The target is RNA polymerase subunit sigma-70 from unclassified Bacteroidota.

Target sequence: MTDYSDDDILKMIFENNDSELLMKVIVEKYHFRIYNHVRSILISHEDANDVTQDIFIKVWKEIYKFRGDSKLFSWMYRIATNESINFIRKNKKHSVLIRESTENYLLSRLTADTNINGSKLQIELQKAIAKLPEKQRHIFNMRYFEELKFKDIAEILGITEGGVKSSYHFAEKKIKDQFKVD

Starting minibinder sequence: MTLKEQGNIVVQELYEAGQALKYAPLSDEERKKVEKEYRAYVKERAELLLAIQRQYLKENGIGPETFRRQ

This is the structural model for those sequences.
Amino acid sequence: MTDYSDDDILKMIFENNDSELLMKVIVEKYHFRIYNHVRSILISHEDANDVTQDIFIKVWKEIYKFRGDSKLFSWMYRIATNESINFIRKNKKHSVLIRESTENYLLSRLTADTNINGSKLQIELQKAIAKLPEKQRHIFNMRYFEELKFKDIAEILGITEGGVKSSYHFAEKKIKDQFKVD
Amino acid sequence: MTLKEQGNIVVQELYEAGQALKYAPLSDEERKKVEKEYRAYVKERAELLLAIQRQYLKENGIGPETFRRQ
């Protein structure tokens, strides 16, 4: 049980009188959750840990500009998602001669990360997820692994809840079909 | 071992424990008990994660005054 709700944290932000407590509460509540979210996107522990640190630097710079237009959780996850996507774009191979797809990039991270000790089934699931279109992949990870509500996913991604539900169902079907063929 | 290296190990341990819990063949009752213990463990380790954040902010020139006055 957390000692502080997001509403309590919003009061700390707006009152602007104890930044050390605010930092402590946010780290307790969100640091590992953000890391998990980032790792679901980047697969690699080292990459996820590095990007999580960069995310929190941005959070600390921007937290007092947050106006409560969305849930704090959604705002933080939006930052985390955007930074993770930017990391992939910066780190994919691309030159005049070589342009790596996101699928191949993610698959290379899956096979290179020695910290992923998965069964054959877990590895095949991650391969199937990597084949999904970008938005479907993020929706699937947030719903299936992180168990976020569809409404919250919609707020994070800036799309409708109906769009999230539809994208999740298509992603789920694509993944299930791949396992039936295997 | 540096504080950053300790944080990398802790975060990886938390992740691996969470994955093991997610896929463990546990009854619903067993799962609730172990998940409660896991969440307590995460909270306990949060002090190390906080120390890492403080160091990282310092290295990037972000302090309480900068943190508050953007």
């Amino acid at each position: 049980m957390t000692d502080y709700s997001d509403d309590d944290i919003l009061k700390m932000i707006f009152e602007n009188n104890d930044s050390e407590l605010l930092m402590k509460v946010i780290v307790e509540k969100y640091h590992f959750r953000i890391y998990n979210h980032v790792r679901s996107i980047l697969i690699s522990h080292e990459d996820a840990n590095d990007v999580t640190q960069d995310i929190f630097i941005k959070v600390w710079k921007e937290i007092y500009k947050f106006r409560g237009d969305s849930k704090l959780f959604s705002w933080m996850y939006r930052i985390a998602t955007n930074e993770s996507i930017n990391f992939i774009r910066k780190n994919k191979k691309h030159s005049v001669l070589i342009r790596e797809s996101t699928e191949n990039y993610l698959l290379s991270r899956l096979t290179a990360d020695t910290n992923i000790n998965g069964s054959k089934l877990q590895i095949e699931l991650q391969k199937a997820i990597a084949k999904l279109p970008e938005k479907q992949r993020h929706i699937f990870n947030m719903r299936y692994f992180e168990e976020l509500k569809f409404k919250d996913i919609a707020e994070i991604l800036g799309i409708t809840e109906g769009g999230v539900k539809s994208s999740y169902h298509f992603a789920e079907k694509k993944i299930k079909d791949q396992f039936k063929v295997d | 071992m540096t504080l950053k290296e300790q944080g990398n190990i802790v975060v990886q341990e938390l992740y691996e424990a969470g994955q093991a819990l997610k896929y463990a063949p546990l009854s619903d009752e067993e799962r609730k008990k172990v998940e409660k213990e896991y969440r307590a463990y995460v909270k306990e380790r949060a002090e190390l994660l906080l120390a890492i954040q403080r160091q990282y902010l310092k290295e990037n020139g972000i302090g309480p005054e900068t943190f508050r006055r953007q």

All structures and changes in binding described here are computed predictions, with no laboratory measurement behind them.

## Design 1

The starting binder is the first baseline. What happens when it takes V to I at position 11, L to G at position 14 and I to S at position 52? Its V11 rests on target Y35 and H45, L14 lies against target F32, and I52 grazes target Q53.

The design underperforms in silico and has no reliable pose. Glycine probably costs both hydrophobic contact and helix stability, though the other mutations may contribute.

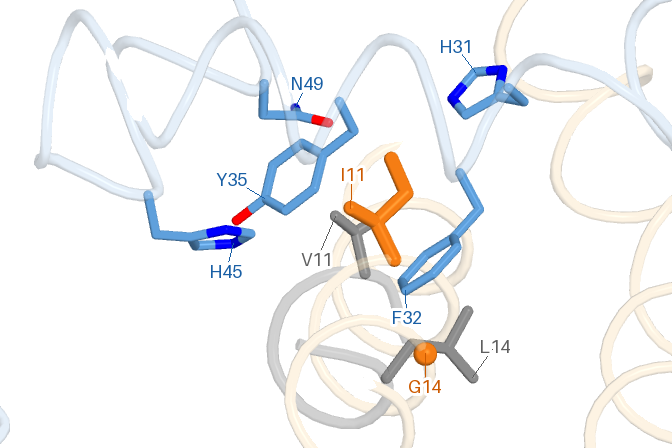
V to I at position 11 and L to G at position 14, with old side chains gray, new ones orange and target residues, including F32, Y35 and H45, blue. In every panel, a dashed line is a polar contact in that particular model; the discussion ignores those that don't recur across predictions.

## Design 2

How does the binder fare with V to Q at position 42, A to H at position 46 and F to D at position 67? V42 brushes target F32, A46 meets target E28, and the loop residue F67 nestles among target S19, W60, I63 and Y64.

It underperforms the baseline in silico, and its placement is uncertain. One plausible cost is putting charged aspartate against a largely hydrophobic patch.

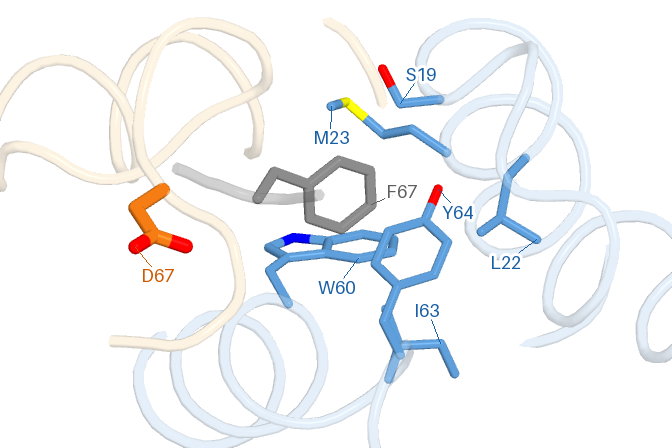
F to D at position 67, overlaid on the baseline pose near target W60, I63 and Y64.

## Design 3

What follows from L to I at position 14 and I to A at position 52? Binder L14 contacts target F32, while I52 only just reaches target Q53.

In silico, the pair underperforms. With no dependable pose, the contacts cannot explain why.

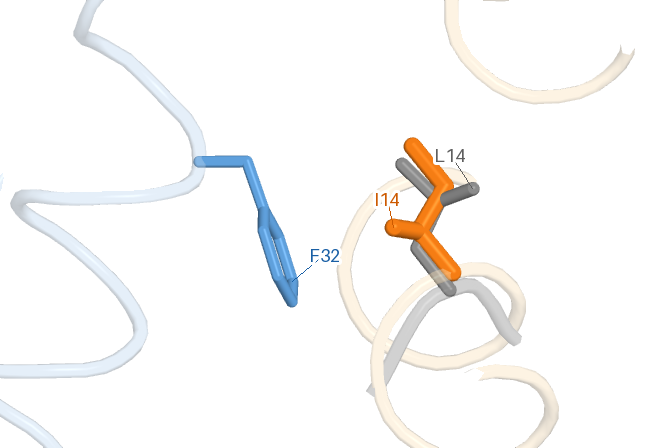
L to I at position 14, beside target F32.

## Design 4

Binder E16 has no steady partner, L50 sits on target M23, K24 and V27, and R54 forms a salt bridge with target E20. What comes of E to R at position 16, L to Q at position 50 and R to K at position 54?

This combination underperforms in silico, leaving the new contacts unresolved. Lysine keeps the positive charge, so polar glutamine on a greasy surface is perhaps the likelier problem.

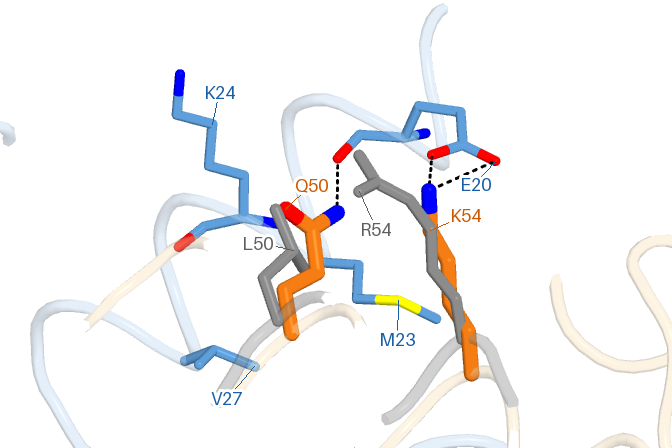
L to Q at position 50 and R to K at position 54, near target E20, M23, K24 and V27.

## Design 5

What is the effect of Y to Q at position 23, V to F at position 42 and R to N at position 54? Binder Y23 leans on target Q122, V42 skims target F32, and R54 pairs with target E20.

The result underperforms by a wide margin in silico and cannot be placed reliably. Asparagine cannot keep the salt bridge, which may account for part of the loss.

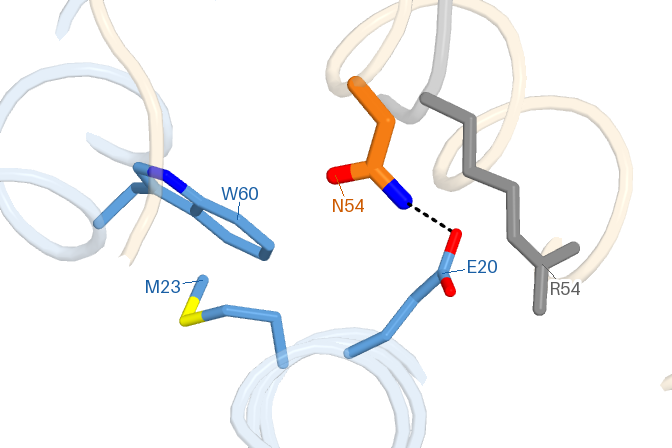
R to N at position 54, near target E20, M23 and W60.

## Design 6

What if L to I at position 14 comes with Y to R at position 56? Binder L14 touches target F32, and Y56 lies across target Q53 and I57.

This design outperforms the baseline in silico, and both mutations carry forward. I14 still meets target F32. R56 keeps tyrosine's partners and adds a salt bridge to target D54, while binder K4 gains one to target D50. Charge pairing with this acidic stretch is the likely benefit, especially as I14 also appears in design 3, though neither mutation is tested alone.

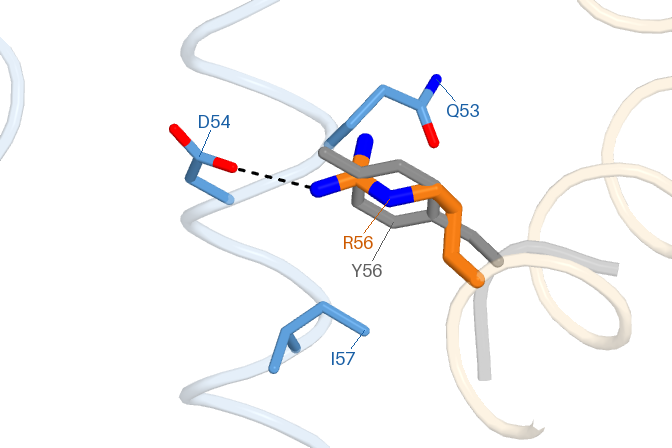
Y to R at position 56, near target Q53, D54 and I57.

## Design 7

How do V to A at position 11, Y to E at position 15 and R to H at position 54 compare with the baseline? Binder V11 contacts target Y35 and H45, Y15 lies against target F32, Y35 and R39, and R54 bridges to target E20.

Together they underperform severely in silico, with no trustworthy pose. They probably weaken both helices' contacts, removing hydrophobic packing from the first and a dependable charge from the second.

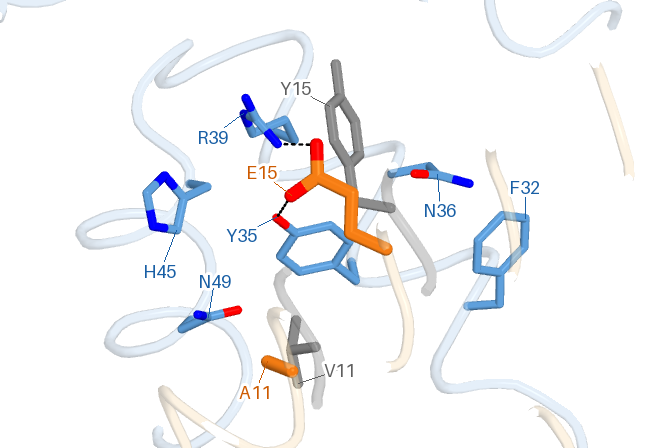
Y to E at position 15 and V to A at position 11, near target F32, Y35, R39 and H45.

## Design 8

Binder V11 sits on target Y35 and H45, Y38 grazes target F32, and L50 covers target M23, K24 and V27. What happens with V to L at position 11, Y to W at position 38 and L to E at position 50?

The design greatly underperforms in silico. Its pose is uncertain, but glutamate would plausibly be costly to bury against methionine and valine.

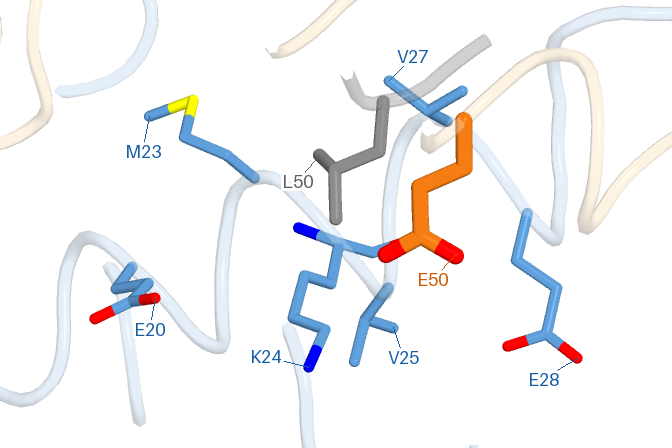
L to E at position 50, near target M23, K24, V27 and E28.

## Design 9

What about L to E at position 50 with I to L at position 62 and R to E at position 68? Binder L50 occupies the patch around target M23, I62 touches target K61, and R68 brushes target N16.

This also underperforms heavily in silico, without a settled pose. The glutamate shared with design 8 strengthens the suspicion that position 50 needs a nonpolar side chain, though neither design isolates it.

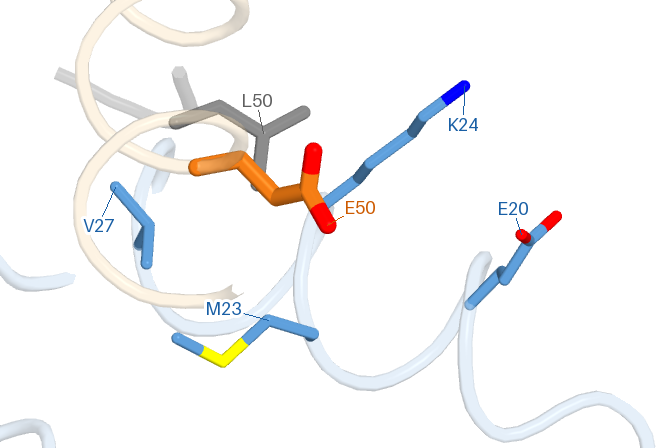
L to E at position 50, near target E20, M23, K24 and V27.

## Design 10

How does the binder respond to R to E at position 54, F to R at position 67 and R to K at position 69? R54 pairs with target E20, F67 contacts target S19, M23, W60 and Y64, and R69 rests on target N16.

It underperforms sharply in silico. In a shifted pose, E54 meets target W60 and loses the salt bridge, R67 makes only glancing contacts, and K69 has no steady partner. Binder N8 and V11 also lose contacts with target H45. The lost charge pair and aromatic packing are the likely causes.

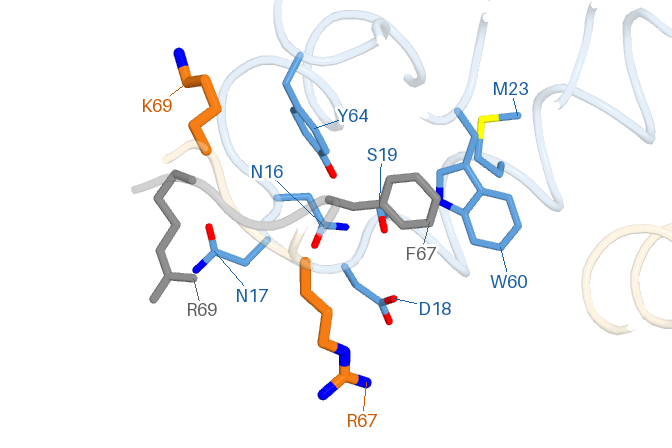
F to R at position 67 and R to K at position 69, near target N16, S19, W60 and Y64.

## Design 11

What does Q to F at position 12 do alone? Binder Q12 hydrogen-bonds to target R39, H45 and the backbone of N115, and also packs against the latter two.

The mutation outperforms in silico and joins the baseline. F12 fits among target Y35, H45, N49 and N115, and the pose shifts. Binder K4 and N8 gain hydrogen bonds to target Q53 and D50 respectively, while V11 leaves target H45 and I14 leaves target F32. Ring packing and the new seating apparently outweigh glutamine's hydrogen bonds.

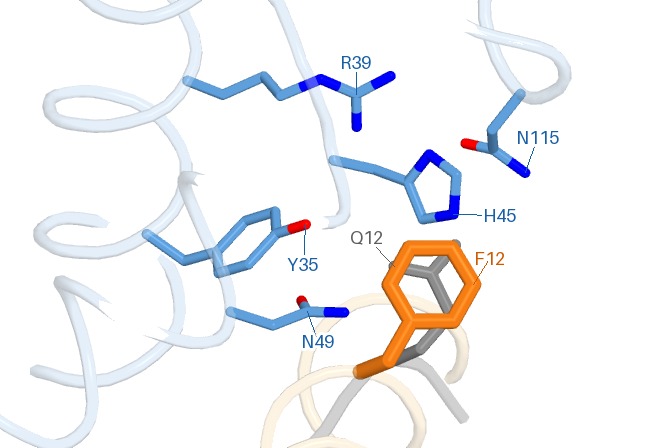
Q to F at position 12, with the old binder overlaid on the new pose, near target Y35, H45, N49 and N115.

## Design 12

What results from V to P at position 11, F to E at position 12 and F to R at position 67? Binder V11 contacts target H31, Y35 and T52, F12 sits by target Y35 and H45, and F67 lies on target W60 and K61.

In silico, the design underperforms by far, and no clear pose emerges. Proline may distort the first helix, while charged residues probably substitute poorly for the two rings.

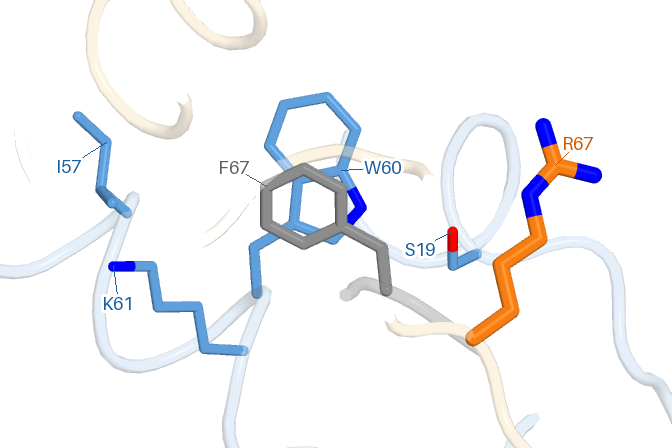
F to R at position 67, overlaid on the baseline pose near target S19, W60 and K61.

## Design 13

Binder L50 now touches target M23, K24 and W60, while binder Q53 meets target I57 and hydrogen-bonds to the backbone of target Q53. How do L to F at position 50 and Q to D at position 53 fare?

They underperform drastically in silico, and the new contacts are uncertain. Phenylalanine may be too bulky for leucine's place, or aspartate may be poorly tolerated beside target I57.

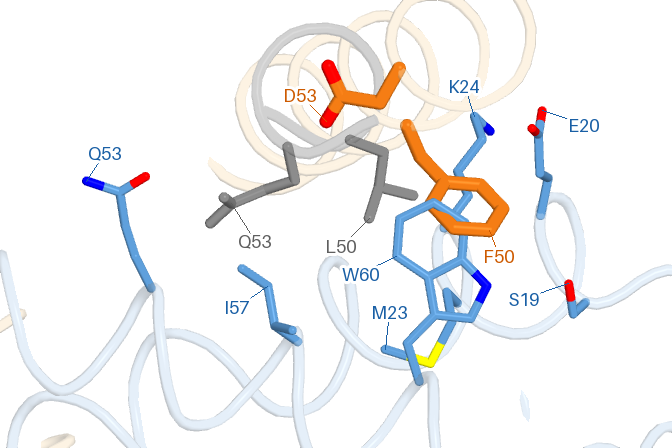
L to F at position 50 and Q to D at position 53, overlaid on the baseline pose near target M23, I57 and W60.

## Design 14

What is the effect of I to S at position 14, where the binder rests against target H31?

This single mutation underperforms by a large margin in silico, leaving no reliable pose. Small, polar serine probably cannot supply the hydrophobic bulk needed here, a reading consistent with glycine in design 1.

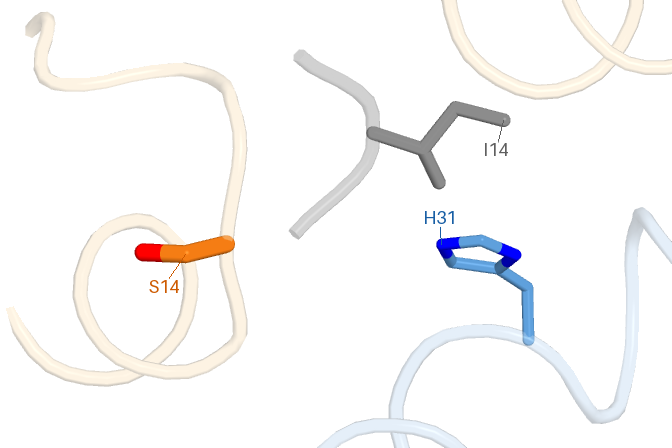
I to S at position 14, overlaid on the baseline pose beside target H31.

## Design 15

What happens with Q to L at position 53, R to Y at position 56 and I to E at position 62? Binder Q53 touches target I57, both it and R56 hydrogen-bond to target Q53, and I62 grazes target K61.

The design outperforms the baseline in silico and replaces it. L53 packs against target Q53, I57 and W60, Y56 lies on target I57, and E62 forms a salt bridge with target K61. Binder L57 gains contact with target W60, and K4 pairs with target D54. Fuller hydrophobic packing flanked by charge pairs is the likely explanation, though no mutation can take sole credit.

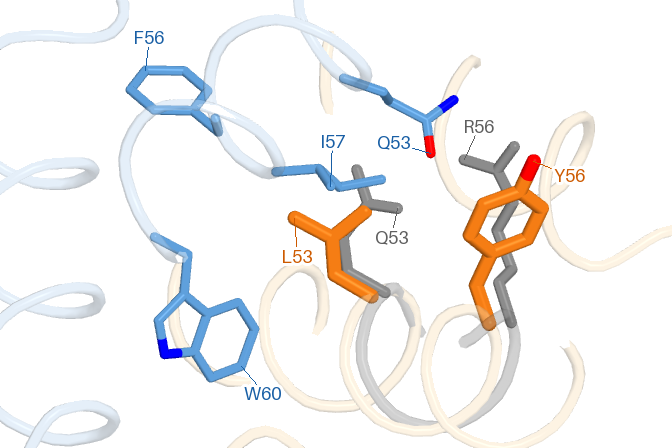
Q to L at position 53 and R to Y at position 56, near target Q53, F56, I57 and W60.

## What the target wants

Design 15 is the overall best and far outperforms the start in silico, differing from it by F12, I14, L53 and E62.

Final sequence: MTLKEQGNIVVFEIYEAGQALKYAPLSDEERKKVEKEYRAYVKERAELLLAILRQYLKENGEGPETFRRQ

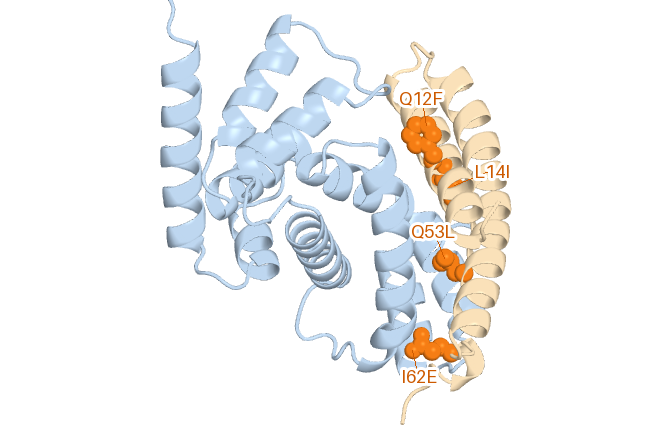
The whole final complex, with the target pale blue, the binder pale orange and side chains that differ from the start as orange spheres.

On the binder's first helix, the predictions favor aromatic rings at positions 12 and 15 and aliphatic side chains at 11 and 14, together covering target H31, F32, Y35 and H45. On the second, they favor leucines at 50, 53 and 57 against target M23, V27, I57 and W60, with the loop's F67 also on target W60. Position 56 accommodates tyrosine or arginine, depending on context. Around this core, binder K4, R54 and E62 complement target D54, E20 and K61.

The predictions disfavor small residues at binder position 14, polar or bulkier ones at 50, charges replacing the aromatic rings, and loss of R54. Only the mutations at 12 and 14 are tested singly, so the other preferences rest on combined mutations and modelled contacts.